The target is a CheY-like receiver domain from Paracoccaceae: MSTLNLAGRRIFVVEDEALLAWDICAQIEACGGVVIGPAMSLAAAHDALQENSDLDGSVLDIRLGKEMAYPLIEPLEHAGVPVVFASSESREGIPSRYAHIPLFRKPIDFRQVAKQLFTGR

The starting design is an 85-residue minibinder: SPADLTPEQREKIEEAKELLRRLAEEEGLDNAGQFLAFRIFRKLLAGEPLDKRRIRREIRQNVRDKSAQNKIYRVIMRLAAEILQ

Predicted starting complex, target first:
Amino acid sequence: MSTLNLAGRRIFVVEDEALLAWDICAQIEACGGVVIGPAMSLAAAHDALQENSDLDGSVLDIRLGKEMAYPLIEPLEHAGVPVVFASSESREGIPSRYAHIPLFRKPIDFRQVAKQLFTGR
Amino acid sequence: SPADLTPEQREKIEEAKELLRRLAEEEGLDNAGQFLAFRIFRKLLAGEPLDKRRIRREIRQNVRDKSAQNKIYRVIMRLAAEILQ
Repeated sequence: MSTLNLAGRRIFVVEDEALLAWDICAQIEACGGVVIGPAMSLAAAHDALQENSDLDGSVLDIRLGKEMAYPLIEPLEHAGVPVVFASSESREGIPSRYAHIPLFRKPIDFRQVAKQLFTGR
Repeated sequence: SPADLTPEQREKIEEAKELLRRLAEEEGLDNAGQFLAFRIFRKLLAGEPLDKRRIRREIRQNVRDKSAQNKIYRVIMRLAAEILQ
């Protein structure tokens, strides 16, 4: 198995549960990535998007407490930032307009997520 | 690096996660505070010295509210006392 090296790529993480956020961030950092965030609310995620440029990828939990992360998708896609979902939600619960976004069920293995975000790049 | 943790350290991480949930409930610590507390604790588990001044400085750099700062500090110290003994 080849060793994943993110080479300082900047990965935006949106996850509101502390220990899950920690786990995702630790995996990214172990592979040489830079975590932007984690943003633990929709409001914090919007602020982070405004304050950070040059994002290379993003990992969004769909449910952020009582809010959904969907409003983040259009800004990220307009910025050319690849998006994946990391969530307990099934694909059947995801609106069809977001069907193009890959879904990884928790617990995630960021090596697999990185393949989706960066294969062919 | 998190990837360099021994099996014993990884087991202690799981114990610390369970303890963190209880301590956070006791202190009324929100998810952002829990994340910061655990991030700092993980550095201690990975071998960084327990330097109270540096820990308080890191908390202040990330949290403005003094009550929240104190809660985070207390949670870190209890994690260290119970897991790193």

The site is a target helix bearing A18, L19, A21, W22 and C25, with loop residues D16, P38 and M40 nearby. From the binder's first helix, K17, L20 and R21 meet target L19, while I13 and K17 touch W22. The second helix sets F35, F38 and R42 against W22 and adds polar contacts through N31 and R39. All structures and changes in binding here come from computation, not measurement.

## Candidate 1: F35V

Binder F35 lies across target A18, A21, W22, C25, P38 and M40. With valine there, the design is a poorer predicted binder. It has no reliable placement on the target, probably because the short side chain cannot span this hydrophobic patch. F35 stays.

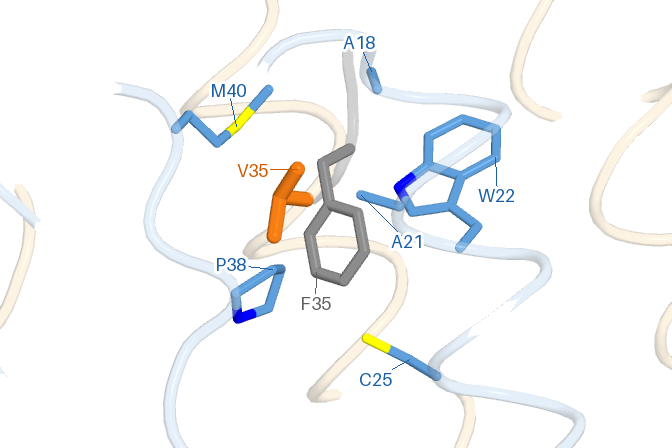
F35V beside target A18, A21, W22, C25, P38 and M40, with the old side chain gray, the new one orange and target residues blue. Each close-up shows one of several predicted models, with close polar atoms joined by dashes; the text goes by what most predictions agree on, which may be fewer bonds.

## Candidate 2: N31P and R39K

Binder N31 touches target D16 and hydrogen-bonds to the backbone of D16 and A18, while R39 forms a salt bridge with target E29. The modelled interaction gets stronger, and this becomes the working design.

P31 rests against target M40, K39 only grazes W22, and binder I13 loses its contact with W22. The original polar contacts thus seem dispensable. Proline may steady the start of the second helix, but neither edit can be credited alone.

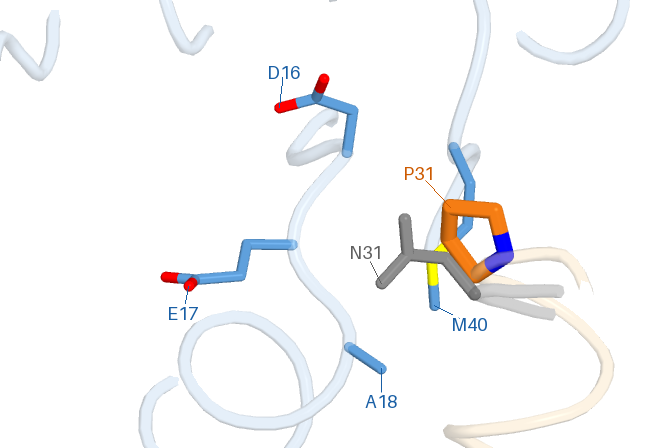
N31P near target D16, E17, A18 and M40.

## Candidate 3: P31F and F38N

Binder P31 touches target M40, and F38 lies against L19 and W22. The pair ranks far worse and is dropped. No dependable pose emerges. Asparagine may be too small and polar for the hydrophobic contact at 38, phenylalanine may crowd position 31, or both.

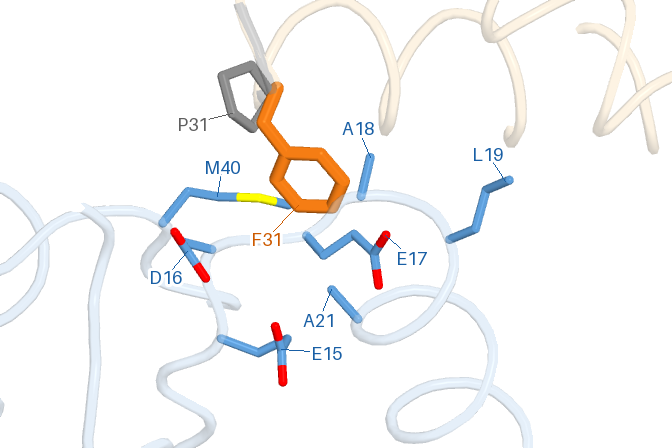
P31F, laid onto the earlier design's pose, near target D16, A18 and M40.

## Candidate 4: K17M and R42H

Binder K17 contacts target L19, and R42 contacts W22. This candidate is a much poorer predicted binder, so both residues stay. Its placement is uncertain. Methionine removes a charge near target D23 and histidine has less reach than arginine, but their effects cannot be separated.

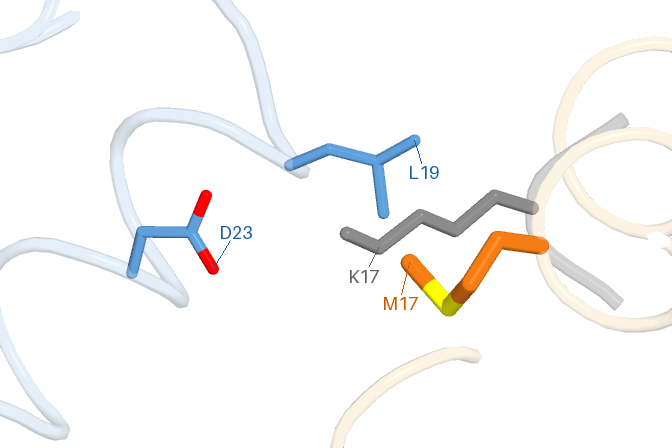
K17M, laid onto the earlier design's pose, beside target L19 and D23.

## Candidate 5: P2I

Binder P2, in the N-terminal loop, makes no consistent contact with the target. The ranking is essentially unchanged, and the edit is not kept. I2 just brushes target W22, apparently too lightly to matter.

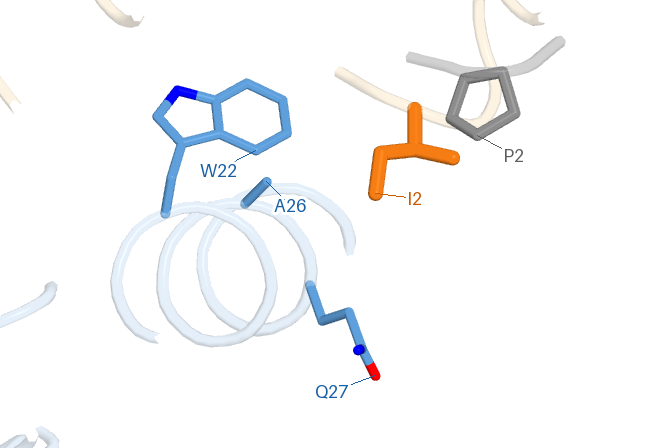
P2I near target W22, A26 and Q27.

## Candidate 6: Q34K and K39R

Binder Q34 lightly touches target A18, and K39, here returned to arginine, skims W22. The modelled interaction gets weaker, and neither edit is carried forward. The pose is unresolved. Lysine's charge may suit the small, nonpolar A18 poorly, though either edit could be responsible.

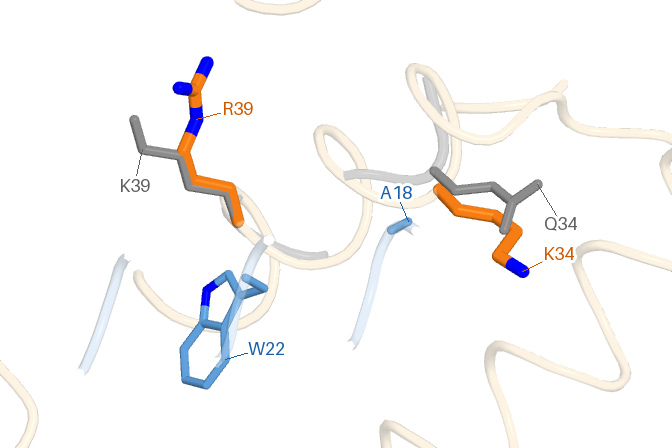
Q34K and K39R with target A18 and W22.

## Candidate 7: F35Y

Binder F35 still covers the patch of target A18, A21, W22, C25, P38 and M40. Tyrosine ranks about the same. It retains these contacts except C25, suggesting that a similar ring serves and the hydroxyl adds little. The working design keeps phenylalanine.

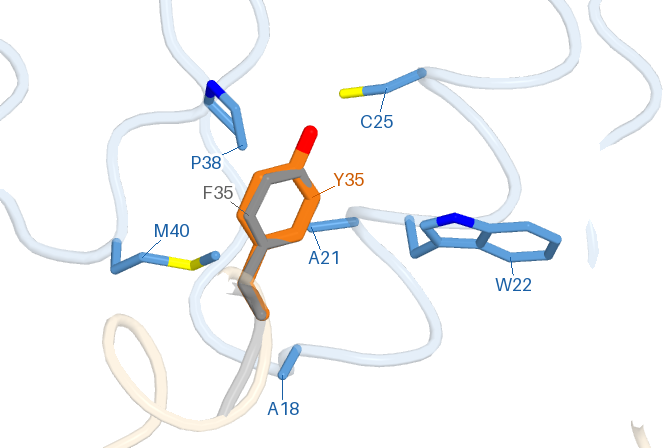
F35Y against target A18, A21, W22, C25, P38 and M40.

## Candidate 8: R42F

Binder R42 lies against target W22. The modelled interaction gets much stronger, making this the new working design. F42 has the same partner, so the gain probably comes from the quality of the contact: a rigid aromatic ring can cover the indole without partly burying a charge.

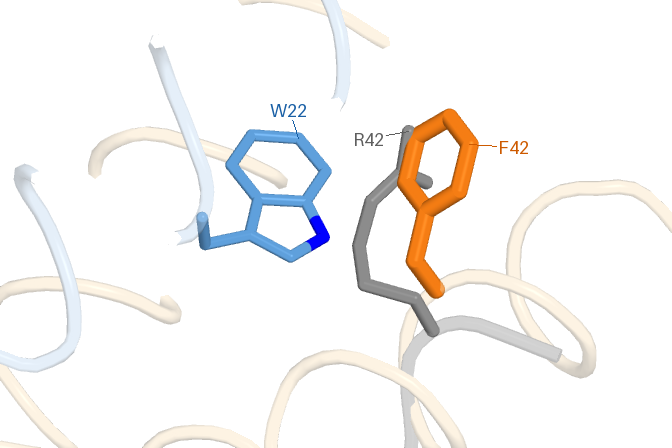
R42F beside target W22.

## Candidate 9: K17W

In the working design, binder K17 runs along target L19 and W22. Tryptophan ranks far worse and is discarded. The binder finds no trustworthy pose. A slender chain with a charged tip may fit beside these residues and nearby D23 in a way that a bulky indole cannot.

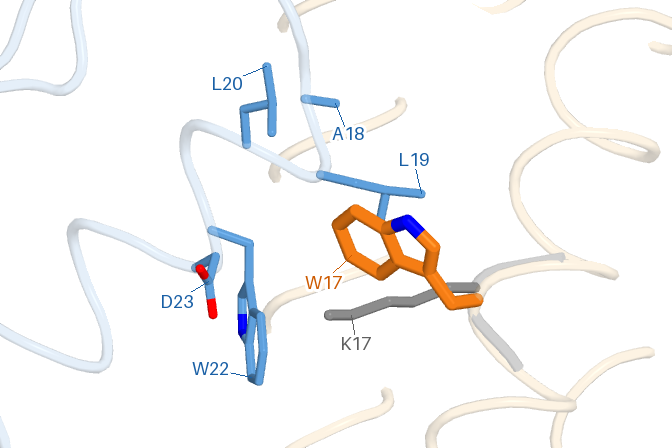
K17W, laid onto the earlier design's pose, near target L19, W22 and D23.

## Candidate 10: L20D

Binder L20 makes a leucine-to-leucine contact with target L19. The result is a far poorer predicted binder, and L20 stays. No clear docking position remains, plausibly because a carboxylate is costly to bury against a hydrocarbon side chain.

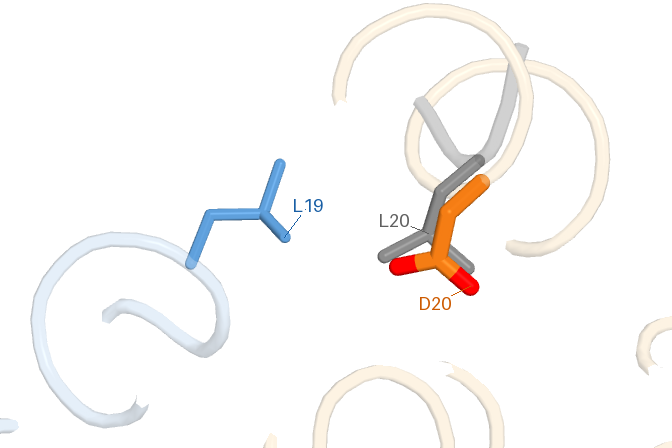
L20D, laid onto the earlier design's pose, beside target L19.

## Candidate 11: Q34N and F42M

Binder Q34 now sits against target A18, and F42 against W22. Together the edits make the modelled interaction much weaker, and both are dropped. The pose is unreliable. Asparagine shortens the reach toward A18 and methionine gives up the aromatic face, and either could account for the loss.

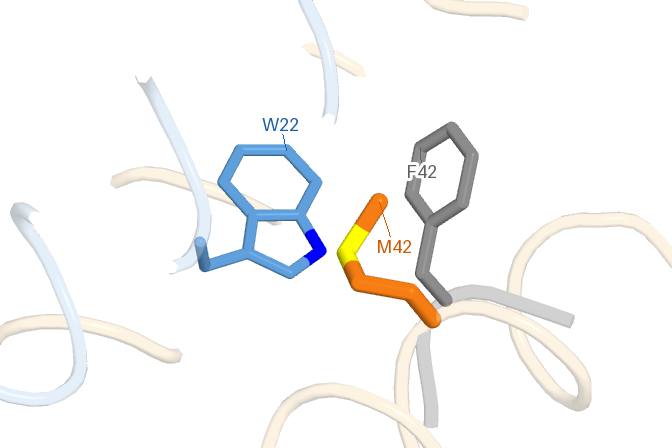
F42M beside target W22.

## Candidate 12: F38M

Binder F38 bridges target L19 and W22. Methionine leaves the ranking about level and is not adopted. M38 reaches the same residues, although binder F35 loses touch with A18. This position appears to need hydrophobic bulk more than a ring.

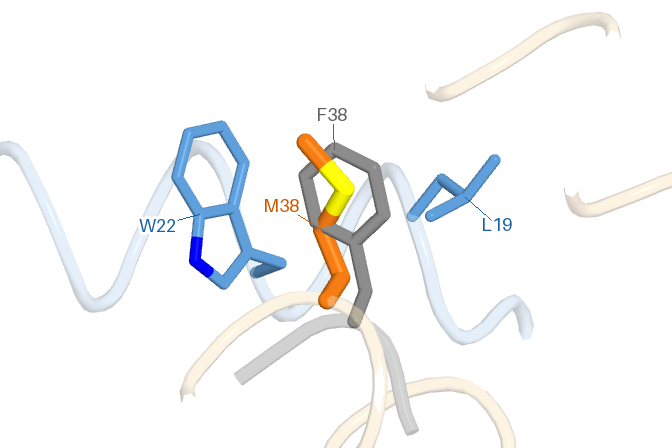
F38M against target L19 and W22.

## Candidate 13: F35W

Binder F35 occupies the patch running from target A18, A21, W22 and C25 to P38 and M40. With tryptophan the design ranks far worse, so F35 remains. The complex has no convincing pose. Taken with valine and tyrosine, this suggests a space sized for a single ring.

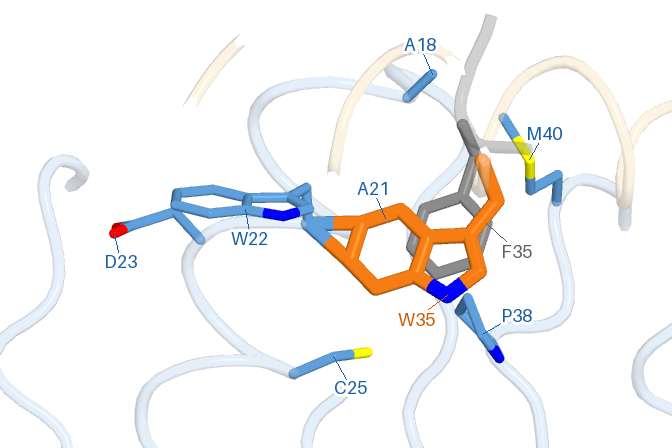
F35W among target A18, A21, W22, C25, P38 and M40.

## Candidate 14: Q34S

Binder Q34 contacts target A18, and this time it changes alone. The modelled interaction gets much weaker, and glutamine is retained. S34 hardly reaches A18. Glutamine's length probably helps close this edge of the interface, though the loss is large for so modest a contact.

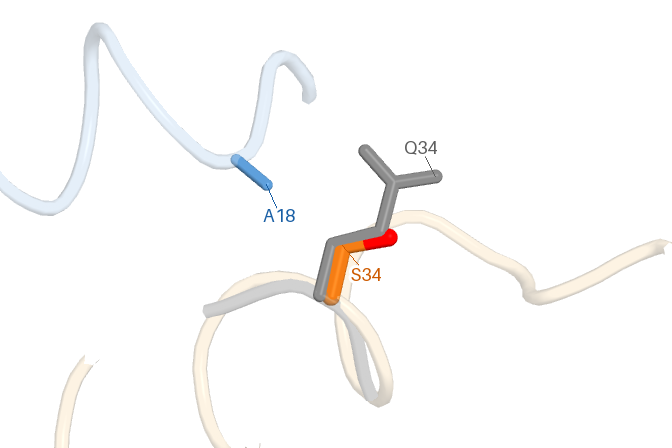
Q34S beside target A18.

## Candidate 15: F38Y

Binder F38, against target L19 and W22, gains a hydroxyl. This is a much poorer predicted binder and is set aside. Y38 keeps both partners, but binder K17 loses W22 and F35 loses A18. The latter contact also disappears with methionine at little cost, so a likelier cause is a polar group intruding into snug hydrophobic packing and displacing K17.

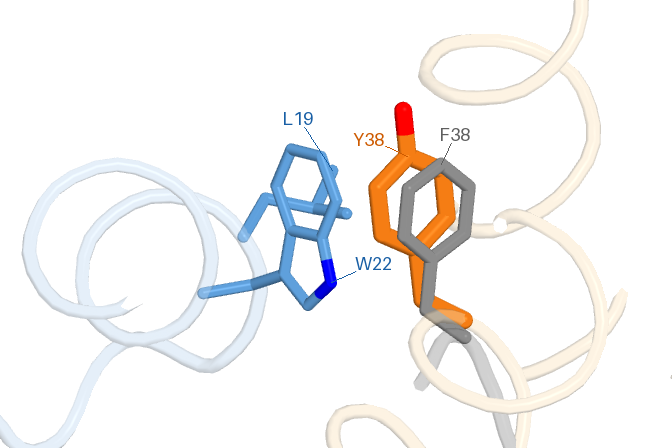
F38Y against target L19 and W22.

## Candidate 16: P2I

The edit from candidate 5 returns in a working design that carries F42, where binder P2 now touches target A26. It ranks better and is carried forward. I2 lies against target W22, A26 and Q27. The N-terminal loop seems to sit closer in this background, letting a larger hydrophobic side chain extend the interface.

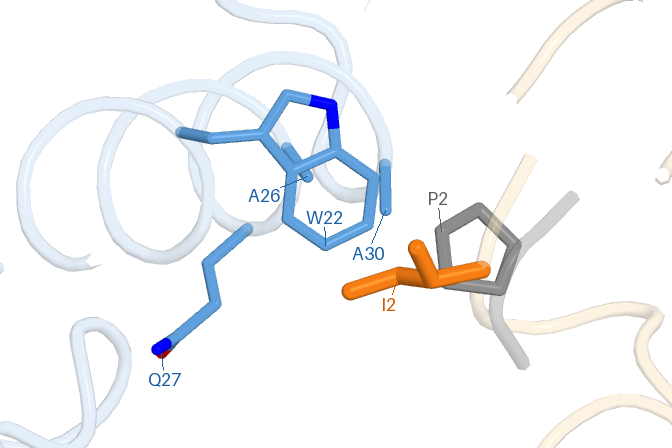
P2I near target W22, A26, Q27 and A30.

## Candidate 17: G28K

Binder G28, in the loop between the first two helices, has no lasting contact with the target. The ranking hardly moves, and glycine stays. K28 also makes no stable contact, which probably explains the indifference.

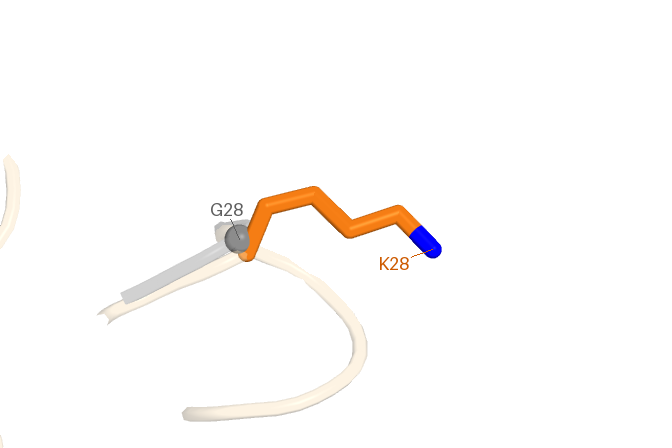
G28K, with no target residue close enough to be drawn.

## The resulting design

The best design overall is candidate 16, which carries P2I, N31P, R39K and R42F: SIADLTPEQREKIEEAKELLRRLAEEEGLDPAGQFLAFKIFFKLLAGEPLDKRRIRREIRQNVRDKSAQNKIYRVIMRLAAEILQ

It ranks far better than the start, and its interface is predicted with confidence.

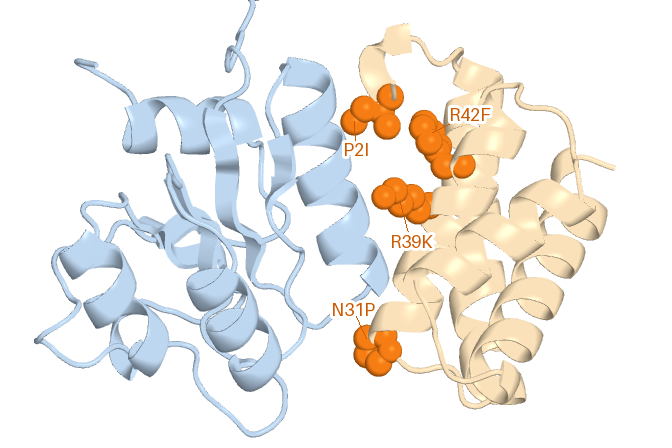
The final complex, with the target pale blue, the binder pale orange and side chains that differ from the start shown as orange spheres.

## What the target wants

The predictions favor hydrophobic coverage of target W22 and L19. Binder position 42 does best with phenylalanine against W22. Position 35 needs a single aromatic ring, phenylalanine or tyrosine, over the patch around A21, W22, P38 and M40. Position 38 takes phenylalanine or methionine against L19 and W22. With F42 present, isoleucine at position 2 adds contact with W22, A26 and Q27.

Around this core, the models favor keeping L20 against target L19, Q34 against A18, and K17 along L19 and W22, where it also forms a salt bridge with D23 in the final design. Binder R21 touches L19 too but is untested. P31 and K39 are supported only as a pair, and neither is among the final contacts.

The edits to avoid, by these predictions, are valine or tryptophan at 35, tryptophan at 17, an acid at 20, a hydroxyl on the ring at 38, and a side chain as short as serine at 34.